Designing a small binder for an acyl-CoA thioesterase

How can a small protein satisfy the backbone hydrogen bonds of an exposed strand while also covering the aromatic and charged side chains beside it? This site on an acyl-CoA thioesterase from Alphaproteobacteria poses that problem to an 89-residue minibinder. All structures and outcomes here are computed predictions, not laboratory measurements.

Target: MARNAPPPYEALPALAWRTDVRVRFSDCDPAGIVYFARYFDMLNGVVEDWFSAALGLDYHAFIRDRRVGLGYAHAGIDYARPGRMGETLTFVPLVERIGGGSLTLSVPAYAGGEGALVARLVVATTDLDRHRSIPLPEDLRAAVEAYQEHCR

Starting binder: SSLKLNLDAFENPYTLIEFRFSKENKDWFLLQKELFKESLKEYGEEAAKNPDKKVKIEVEETGDSIEAEIEVEEGGIVREYIIKLTLVN

Backbone model:
Amino acid sequence: MARNAPPPYEALPALAWRTDVRVRFSDCDPAGIVYFARYFDMLNGVVEDWFSAALGLDYHAFIRDRRVGLGYAHAGIDYARPGRMGETLTFVPLVERIGGGSLTLSVPAYAGGEGALVARLVVATTDLDRHRSIPLPEDLRAAVEAYQEHCR
Amino acid sequence: SSLKLNLDAFENPYTLIEFRFSKENKDWFLLQKELFKESLKEYGEEAAKNPDKKVKIEVEETGDSIEAEIEVEEGGIVREYIIKLTLVN
């Protein structure tokens, strides 16, 4: 499978939402670079923040109150270079595809404008009480469509 | 500082998680592969402390890849995770 490279930072949609995550001591292996799995925890936080800041939706209420699962059916990260202790990574969530019961995000990340990684996240919406796939809730679909249009 | 992989965020019956490293990052990949093996051992040991949780871990490794198949049974629910680290180009 072909490796995805992060696009140049200047080629990203100007209005795409962005968030900064500091690489902390606790994220790093003994060599002072990010342990690969910690990026996934950072991405989880980025998606949660994206819901509130860019979509205007309460991520936790989907899960806690509405019992809608927002877990990944597939997640991949292509690393261009390692993050190092003390660096700030800028994550830029982009909508790649809106399916019937899934949402595909492409999330490049940058350190000082240099591409560090690209994540591809396939969110599958599920009924947490029945453990079954469901269509995207209509408010989620509408918010994601609005964000995608905003990024044009 | 914990280097463990958090699998509780994945609620699907089957989840594929891929980490791909460019060839110029070979030394980083090799270190991450060794740390990943350590984290899998720790995950299995911690899971063994919970009698309501059954975990099976199978690992296949080459010089350029490692793949872990993790099956977790808890509360009558079975979940399978495939985690793959690959050196690519």
């Amino acid at each position: 499978m072909a490796r995805n490279a992060p696009p140049p930072y200047e080629a990203l949609p100007a209005l795409a939402w962005r968030t900064d995550v500091r690489v902390r001591f606790s994220d790093c292996d003994p060599a002072g670079i990010v342990y690969f799995a910690r990026y996934f925890d950072m991405l989880n936080g980025v998606v949660e923040d994206w819901f509130s800041a860019a979509l205007g939706l309460d991520y936790h209420a989907f899960i806690r109150d509405r019992r809608v699962g927002l877990g990944y059916a597939h997640a991949g990260i292509d690393y261009a270079r390692p993050g190092r202790m003390g660096e700030t990574l800028t994550f830029v969530p982009l909508v790649e595809r809106i399916g019937g019961g899934s949402l595909t995000l492409s999330v490049p990340a940058y350190a000082g404008g240099e591409g560090a990684l690209v994540a591809r996240l396939v969110v599958a919406t599920t009924d947490l009480d029945r453990h079954r796939s469901i269509p995207l809730p209509e408010d989620l679909r509408a918010a994601v469509e609005a964000y995608q249009e905003h990024c044009r | 500082s914990s280097l463990k992989l958090n699998l509780d965020a994945f609620e699907n019956p089957y989840t594929l998680i891929e980490f791909r490293f460019s060839k110029e990052n070979k030394d980083w990949f090799l270190l991450q592969k060794e740390l990943f093996k350590e984290s899998l051992k720790e995950y299995g040991e911690e899971a063994a402390k919970n009698p309501d949780k059954k975990v099976k871990i199978e690992v296949e490794e080459t010089g350029d890849s490692i793949e872990a198949e993790i099956e977790v049974e808890e509360g009558g629910i079975v979940r399978e995770y495939i985690i793959k680290l690959t050196l690519v180009n």

Each design alters the incumbent, the best binder so far, and its changes carry forward only if it is favored. Spelled-out residues belong to the binder, and three-letter names to the target unless marked otherwise.

What if glutamine 32, a helix residue that hydrogen-bonds to target Asp29 and touches Tyr35 and Phe36, changes to glutamate?

Result: The predicted effect is neutral. Glutamate keeps a bond to the Phe36 backbone but loses Tyr35 and sets a negative charge beside Asp29, apparently at little cost.

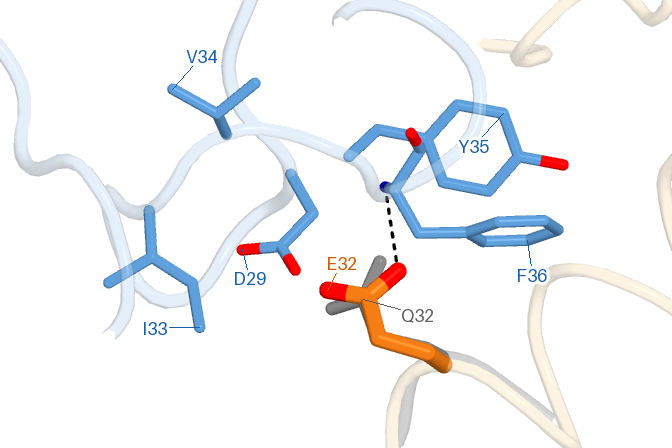
Glutamine 32 to glutamate near Asp29, Tyr35 and Phe36, with the old side chain gray, the new orange and target residues blue. Dashes in these pictures mark polar contacts in a single prediction; the text follows the consensus of the predictions, so the two can differ.

How about alanine 9 to isoleucine, at a loop position that grazes target Gly71?

Result: The calculation has no preference. The larger side chain reaches Phe40 and Asn44, without evident benefit.

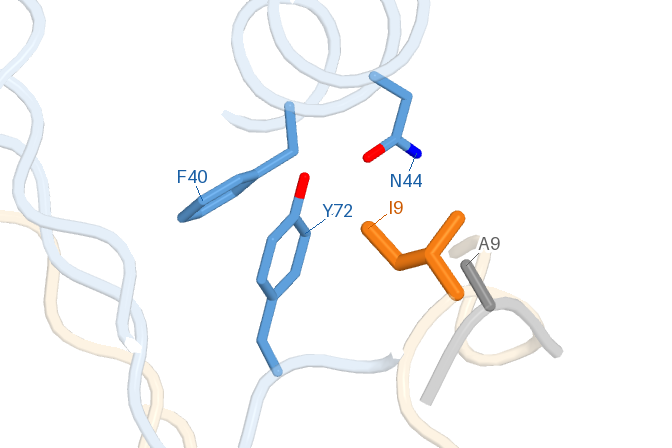
Alanine 9 to isoleucine, with target Phe40, Asn44 and Tyr72.

What comes of leucine 5 to methionine, phenylalanine 19 to tryptophan and asparagine 25 to aspartate? The leucine touches target Ala37, the phenylalanine meets Phe36, Ile77 and Tyr79, and the asparagine bonds to the Ala80 backbone.

Result: The prediction is about level. Methionine shifts to Phe40, tryptophan adds packing and hydrogen bonds among the aromatics, and aspartate loses the Ala80 bond. Gains and losses may cancel.

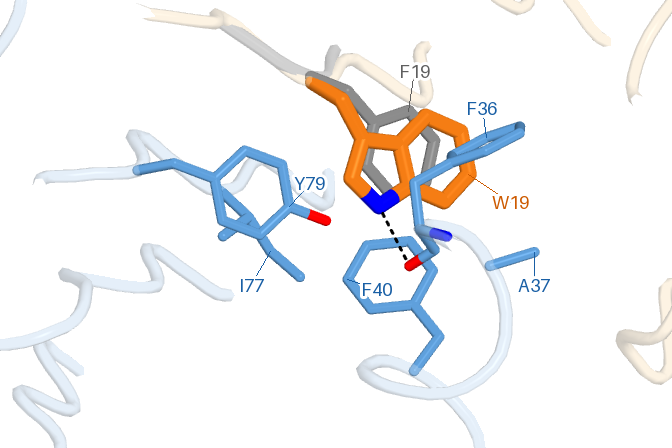
Phenylalanine 19 to tryptophan among target Phe36, Phe40 and Tyr79.

What about serine 1 to alanine, glutamate 18 to aspartate and glutamate 24 to arginine? Only glutamate 18 is well engaged, bonding to target His74 and pairing with the backbone of Ala75 and Ile77.

Result: Neither version is favored. Aspartate preserves those bonds, which may explain the tie. Alanine meets Ser26, and arginine finds no lasting partner.

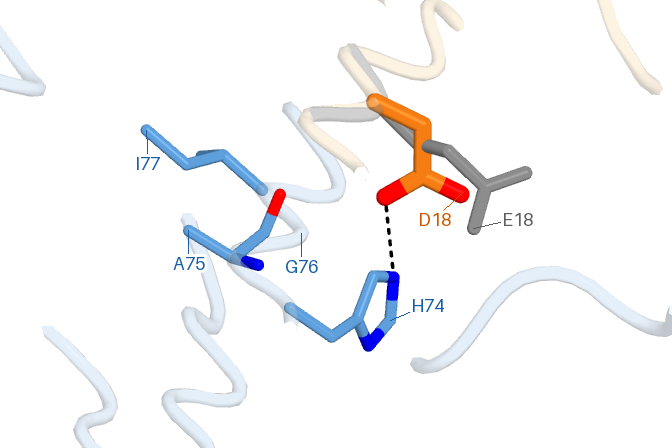
Glutamate 18 to aspartate beside target His74, Ala75 and Ile77.

What does tyrosine 14 to lysine do, at a strand position that only brushes target Ala73?

Result: The predicted effect is positive, making this the incumbent. Lysine has no stable target contact, although alanine 9 gains backbone pairing with Tyr72 and lysine 4 reaches Tyr35. The benefit is presumably indirect.

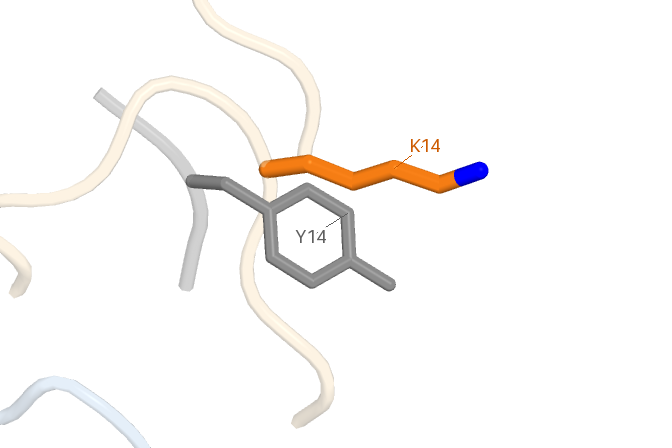
Tyrosine 14 to lysine, with no target residue near enough to show.

How do alanine 9 to isoleucine, threonine 15 to valine and phenylalanine 19 to serine fare together? The alanine pairs with target Tyr72, the threonine skims that strand, and the phenylalanine lies against Phe36, Ile77 and Tyr79.

Result: The calculation favors the trio, and all are kept. Isoleucine adds Asn44, valine stays peripheral, and serine hydrogen-bonds to Tyr79, while isoleucine 83 reaches Phe36. A small residue at 19 may let its neighbors settle closer, but no single change can take the credit.

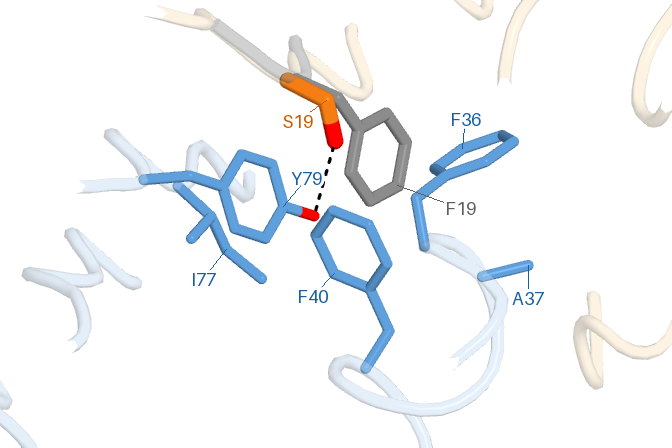
Phenylalanine 19 to serine, with target Phe36, Ile77 and Tyr79.

What follows from isoleucine 9 to serine, where the old side chain rests on target Asn44 and Tyr72?

Result: The change is disfavored. Serine bonds to Asn44, but the loop loses its backbone pairing with Tyr72. A polar contact seems a poor substitute for nonpolar packing here.

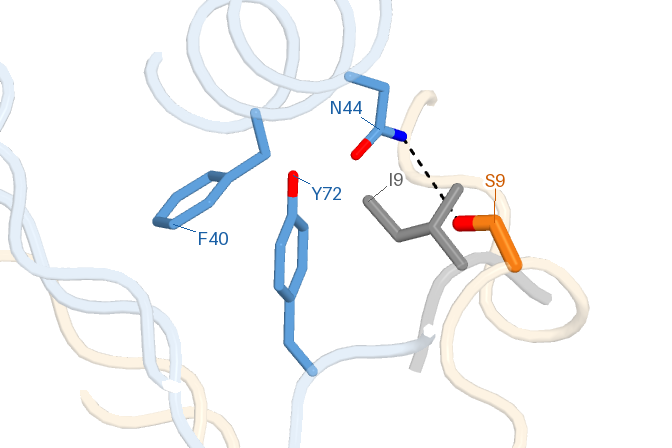
Isoleucine 9 to serine near target Phe40, Asn44 and Tyr72.

What about leucine 16 to glutamate with serine 22 to proline? The leucine lies on target His74 and pairs with Ala75, while the serine hardly reaches Tyr79.

Result: The calculation sees little difference. Glutamate leaves His74 but pairs with Ala73 and Ala75, and proline meets Arg3 and Tyr79. Backbone probably matters more than side chain at 16.

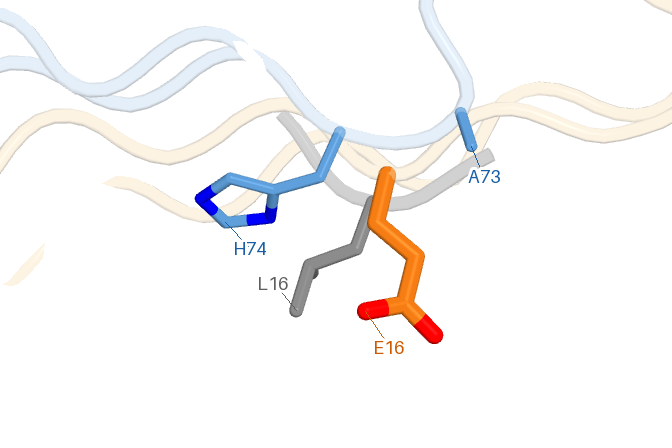
Leucine 16 to glutamate beside target Ala73 and His74.

What happens with glutamate 11 to serine, lysine 14 to phenylalanine and leucine 35 to valine? The glutamate touches target Gly71 and pairs with Tyr72, the lysine grazes Ala73, and the leucine covers Asp29 and Tyr35.

Result: The predicted effect is negative. Serine loses the pairing, phenylalanine gains nothing, and valine falls short of Asp29. Shorter side chains may be responsible, as may removal of the favored lysine.

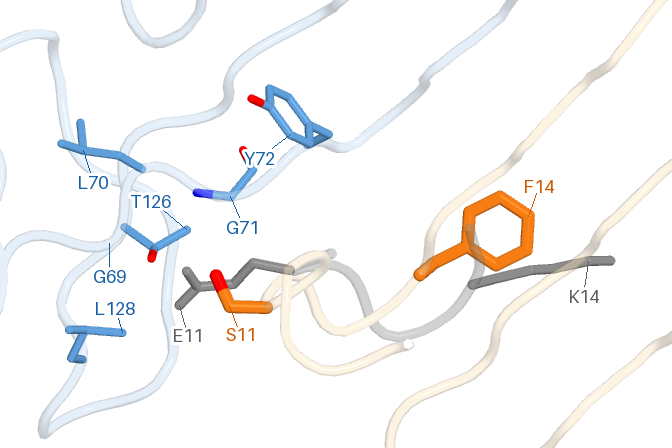
Glutamate 11 to serine and lysine 14 to phenylalanine, with target Gly71, Tyr72 and Leu128.

How does leucine 85 to methionine fare, on a strand facing target Phe36?

Result: The prediction hardly moves. Methionine also rests on Phe36, suggesting that either aliphatic side chain serves.

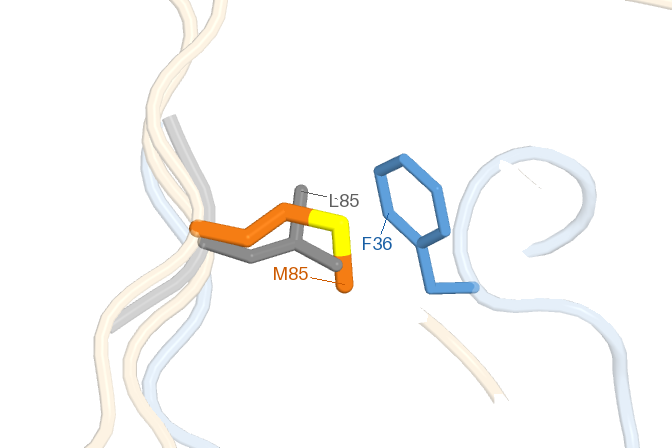
Leucine 85 to methionine beside target Phe36.

What of isoleucine 17 to valine and arginine 20 to asparagine? The first touches target Phe40, and the second forms a salt bridge with Asp78.

Result: The predicted effect is neutral. Valine retains Phe40, and asparagine hydrogen-bonds to Asp78 while keeping backbone pairing with Ile77 and Tyr79. The salt bridge appears replaceable.

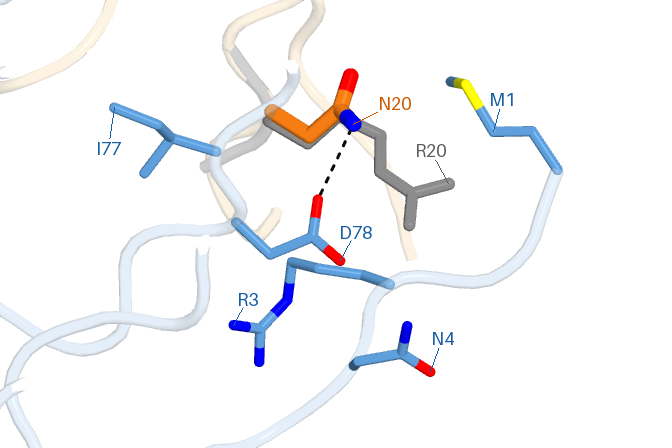
Arginine 20 to asparagine near target Arg3, Ile77 and Asp78.

What comes of isoleucine 9 to threonine with glutamate 18 to glutamine? The isoleucine contacts target Asn44 and Tyr72, and the glutamate pairs with Ala75 and Ile77.

Result: The calculation disfavors the pair. Glutamine keeps its pairing and bonds to His74, while threonine bonds to Asn44 and loses Tyr72. The resemblance to serine points to polarity at 9, though this design does not isolate it.

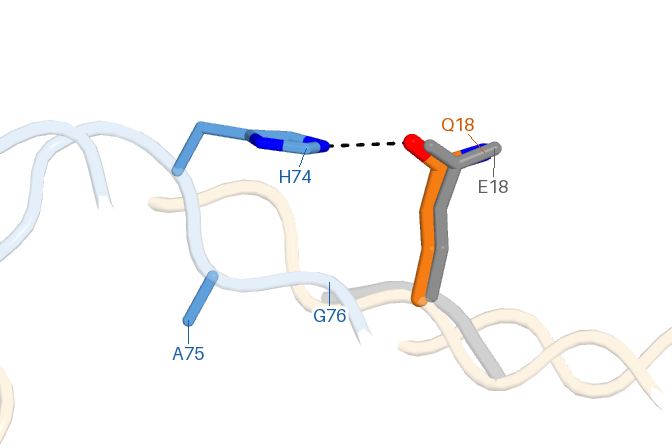
Glutamate 18 to glutamine beside target His74, Ala75 and Gly76.

How does the loop respond to phenylalanine 10 to isoleucine, glutamate 11 to asparagine and asparagine 12 to phenylalanine? The originals line target Gly71, Tyr72 and Ala73.

Result: The predicted effect is negative. The new phenylalanine reaches Tyr72, Ala73, Ala124 and Thr126, but positions 10 and 11 nearly disengage. A ring at 12 seemingly cannot make up for them.

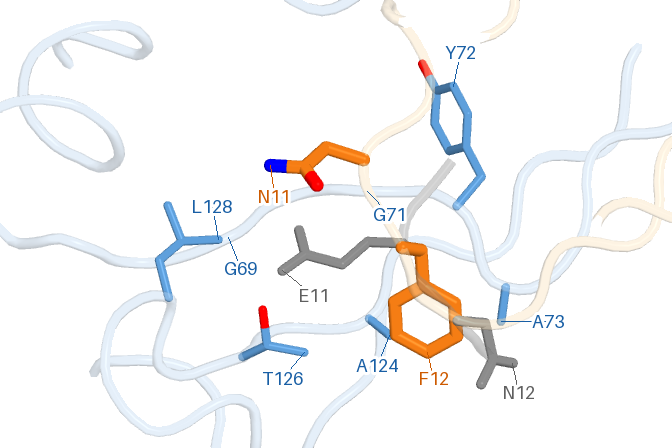
Glutamate 11 to asparagine and asparagine 12 to phenylalanine, with target Tyr72, Ala124 and Thr126.

What about leucine 5 to proline, serine 22 to lysine and leucine 85 to tryptophan? The leucines touch target Phe40 and Phe36 respectively, and the serine skims Tyr79.

Result: This design is strongly disfavored. Proline loses Phe40, lysine meets Arg3 and Ala80, and tryptophan stays on Phe36. Proline may distort the loop or tryptophan may crowd its neighbors, but their effects cannot be separated.

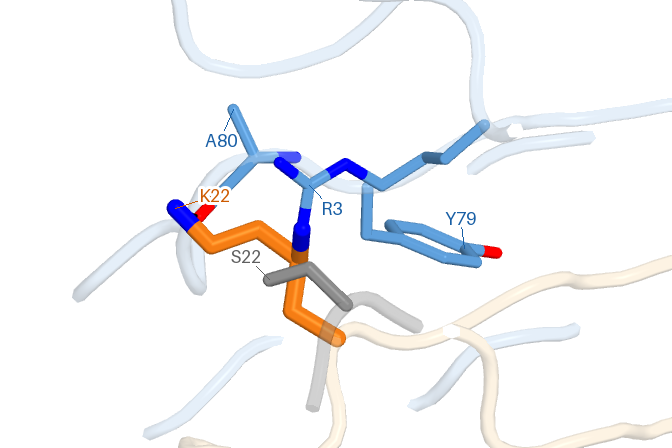
Serine 22 to lysine near target Arg3, Tyr79 and Ala80.

What happens with glutamate 11 to glutamine and glutamine 32 to methionine? The glutamate meets target Gly71 and Tyr72, while glutamine 32 touches Tyr35 and bonds to the Phe36 backbone.

Result: The pair is favored by the calculation and gives a new incumbent. Glutamine 11 bonds to Tyr59, methionine nestles against Ile33, Tyr35 and Phe36, and phenylalanine 10 gains Phe40. A flexible nonpolar chain plausibly suits the hydrophobic patch, although either change could supply the benefit.

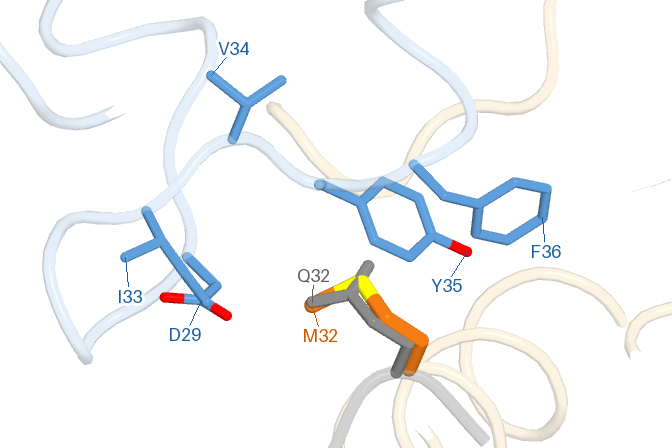
Glutamine 32 to methionine among target Ile33, Tyr35 and Phe36.

How about serine 19 to isoleucine, arginine 20 to asparagine and aspartate 27 to glutamate? The serine bonds to target Tyr79, the arginine engages Arg3 and Asp78, and the aspartate has no regular partner.

Result: The predicted effect is negative. Isoleucine trades the hydrogen bond for packing on Phe36 and Phe40, asparagine bonds to Asp78 but loses Arg3, and glutamate stays unengaged. Since asparagine 20 is tolerated in an earlier design, position 19 is the likelier cause.

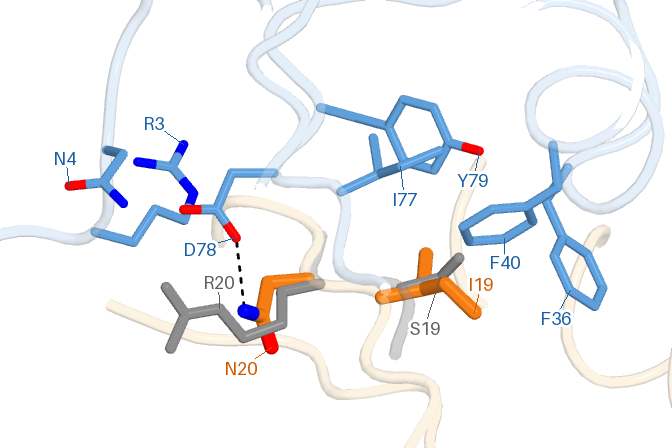
Arginine 20 to asparagine and serine 19 to isoleucine, with target Phe36, Phe40, Asp78 and Tyr79.

Which design is best overall? It carries alanine 9 to isoleucine, glutamate 11 to glutamine, tyrosine 14 to lysine, threonine 15 to valine, phenylalanine 19 to serine and glutamine 32 to methionine. The calculation strongly favors it over the start and is confident in its interface.

Final binder: SSLKLNLDIFQNPKVLIESRFSKENKDWFLLMKELFKESLKEYGEEAAKNPDKKVKIEVEETGDSIEAEIEVEEGGIVREYIIKLTLVN

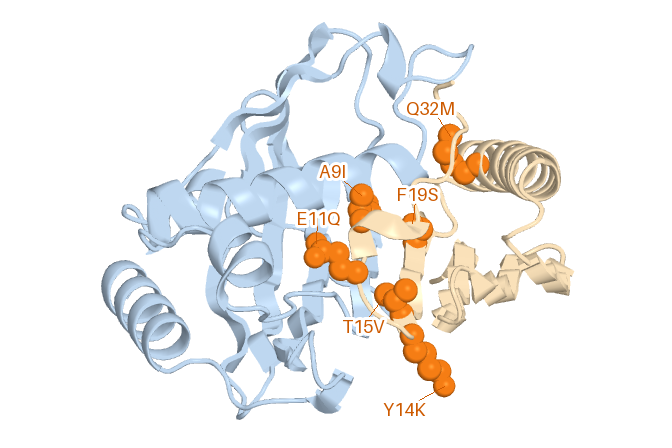
The final complex, with the target pale blue, the binder pale orange and side chains that differ from the start as orange spheres.

What does this target want from a binder? The predictions favor a strand whose positions 16, 18 and 20 pair with the target backbone from Ala73 to Tyr79, with some freedom in their side chains. Around it they favor nonpolar cover: binder Ile9 and Phe10 on target Phe40, binder Trp28 on target Tyr79 and Pro82, and binder Met32, Leu35 and Leu85 around target Tyr35 and Phe36. Binder Ser19 and Gln11 hydrogen-bond to target Tyr79 and Tyr59 respectively, though they, like binder Met32, are supported only in combination. Only lysine 14 is favored as a lone change.

The predictions argue against small polar residues at binder position 9. Less certainly, because these changes come in groups, they discourage isoleucine at 19, removing the ring at 10, shortening 11 or 35, and proline at 5 or tryptophan at 85.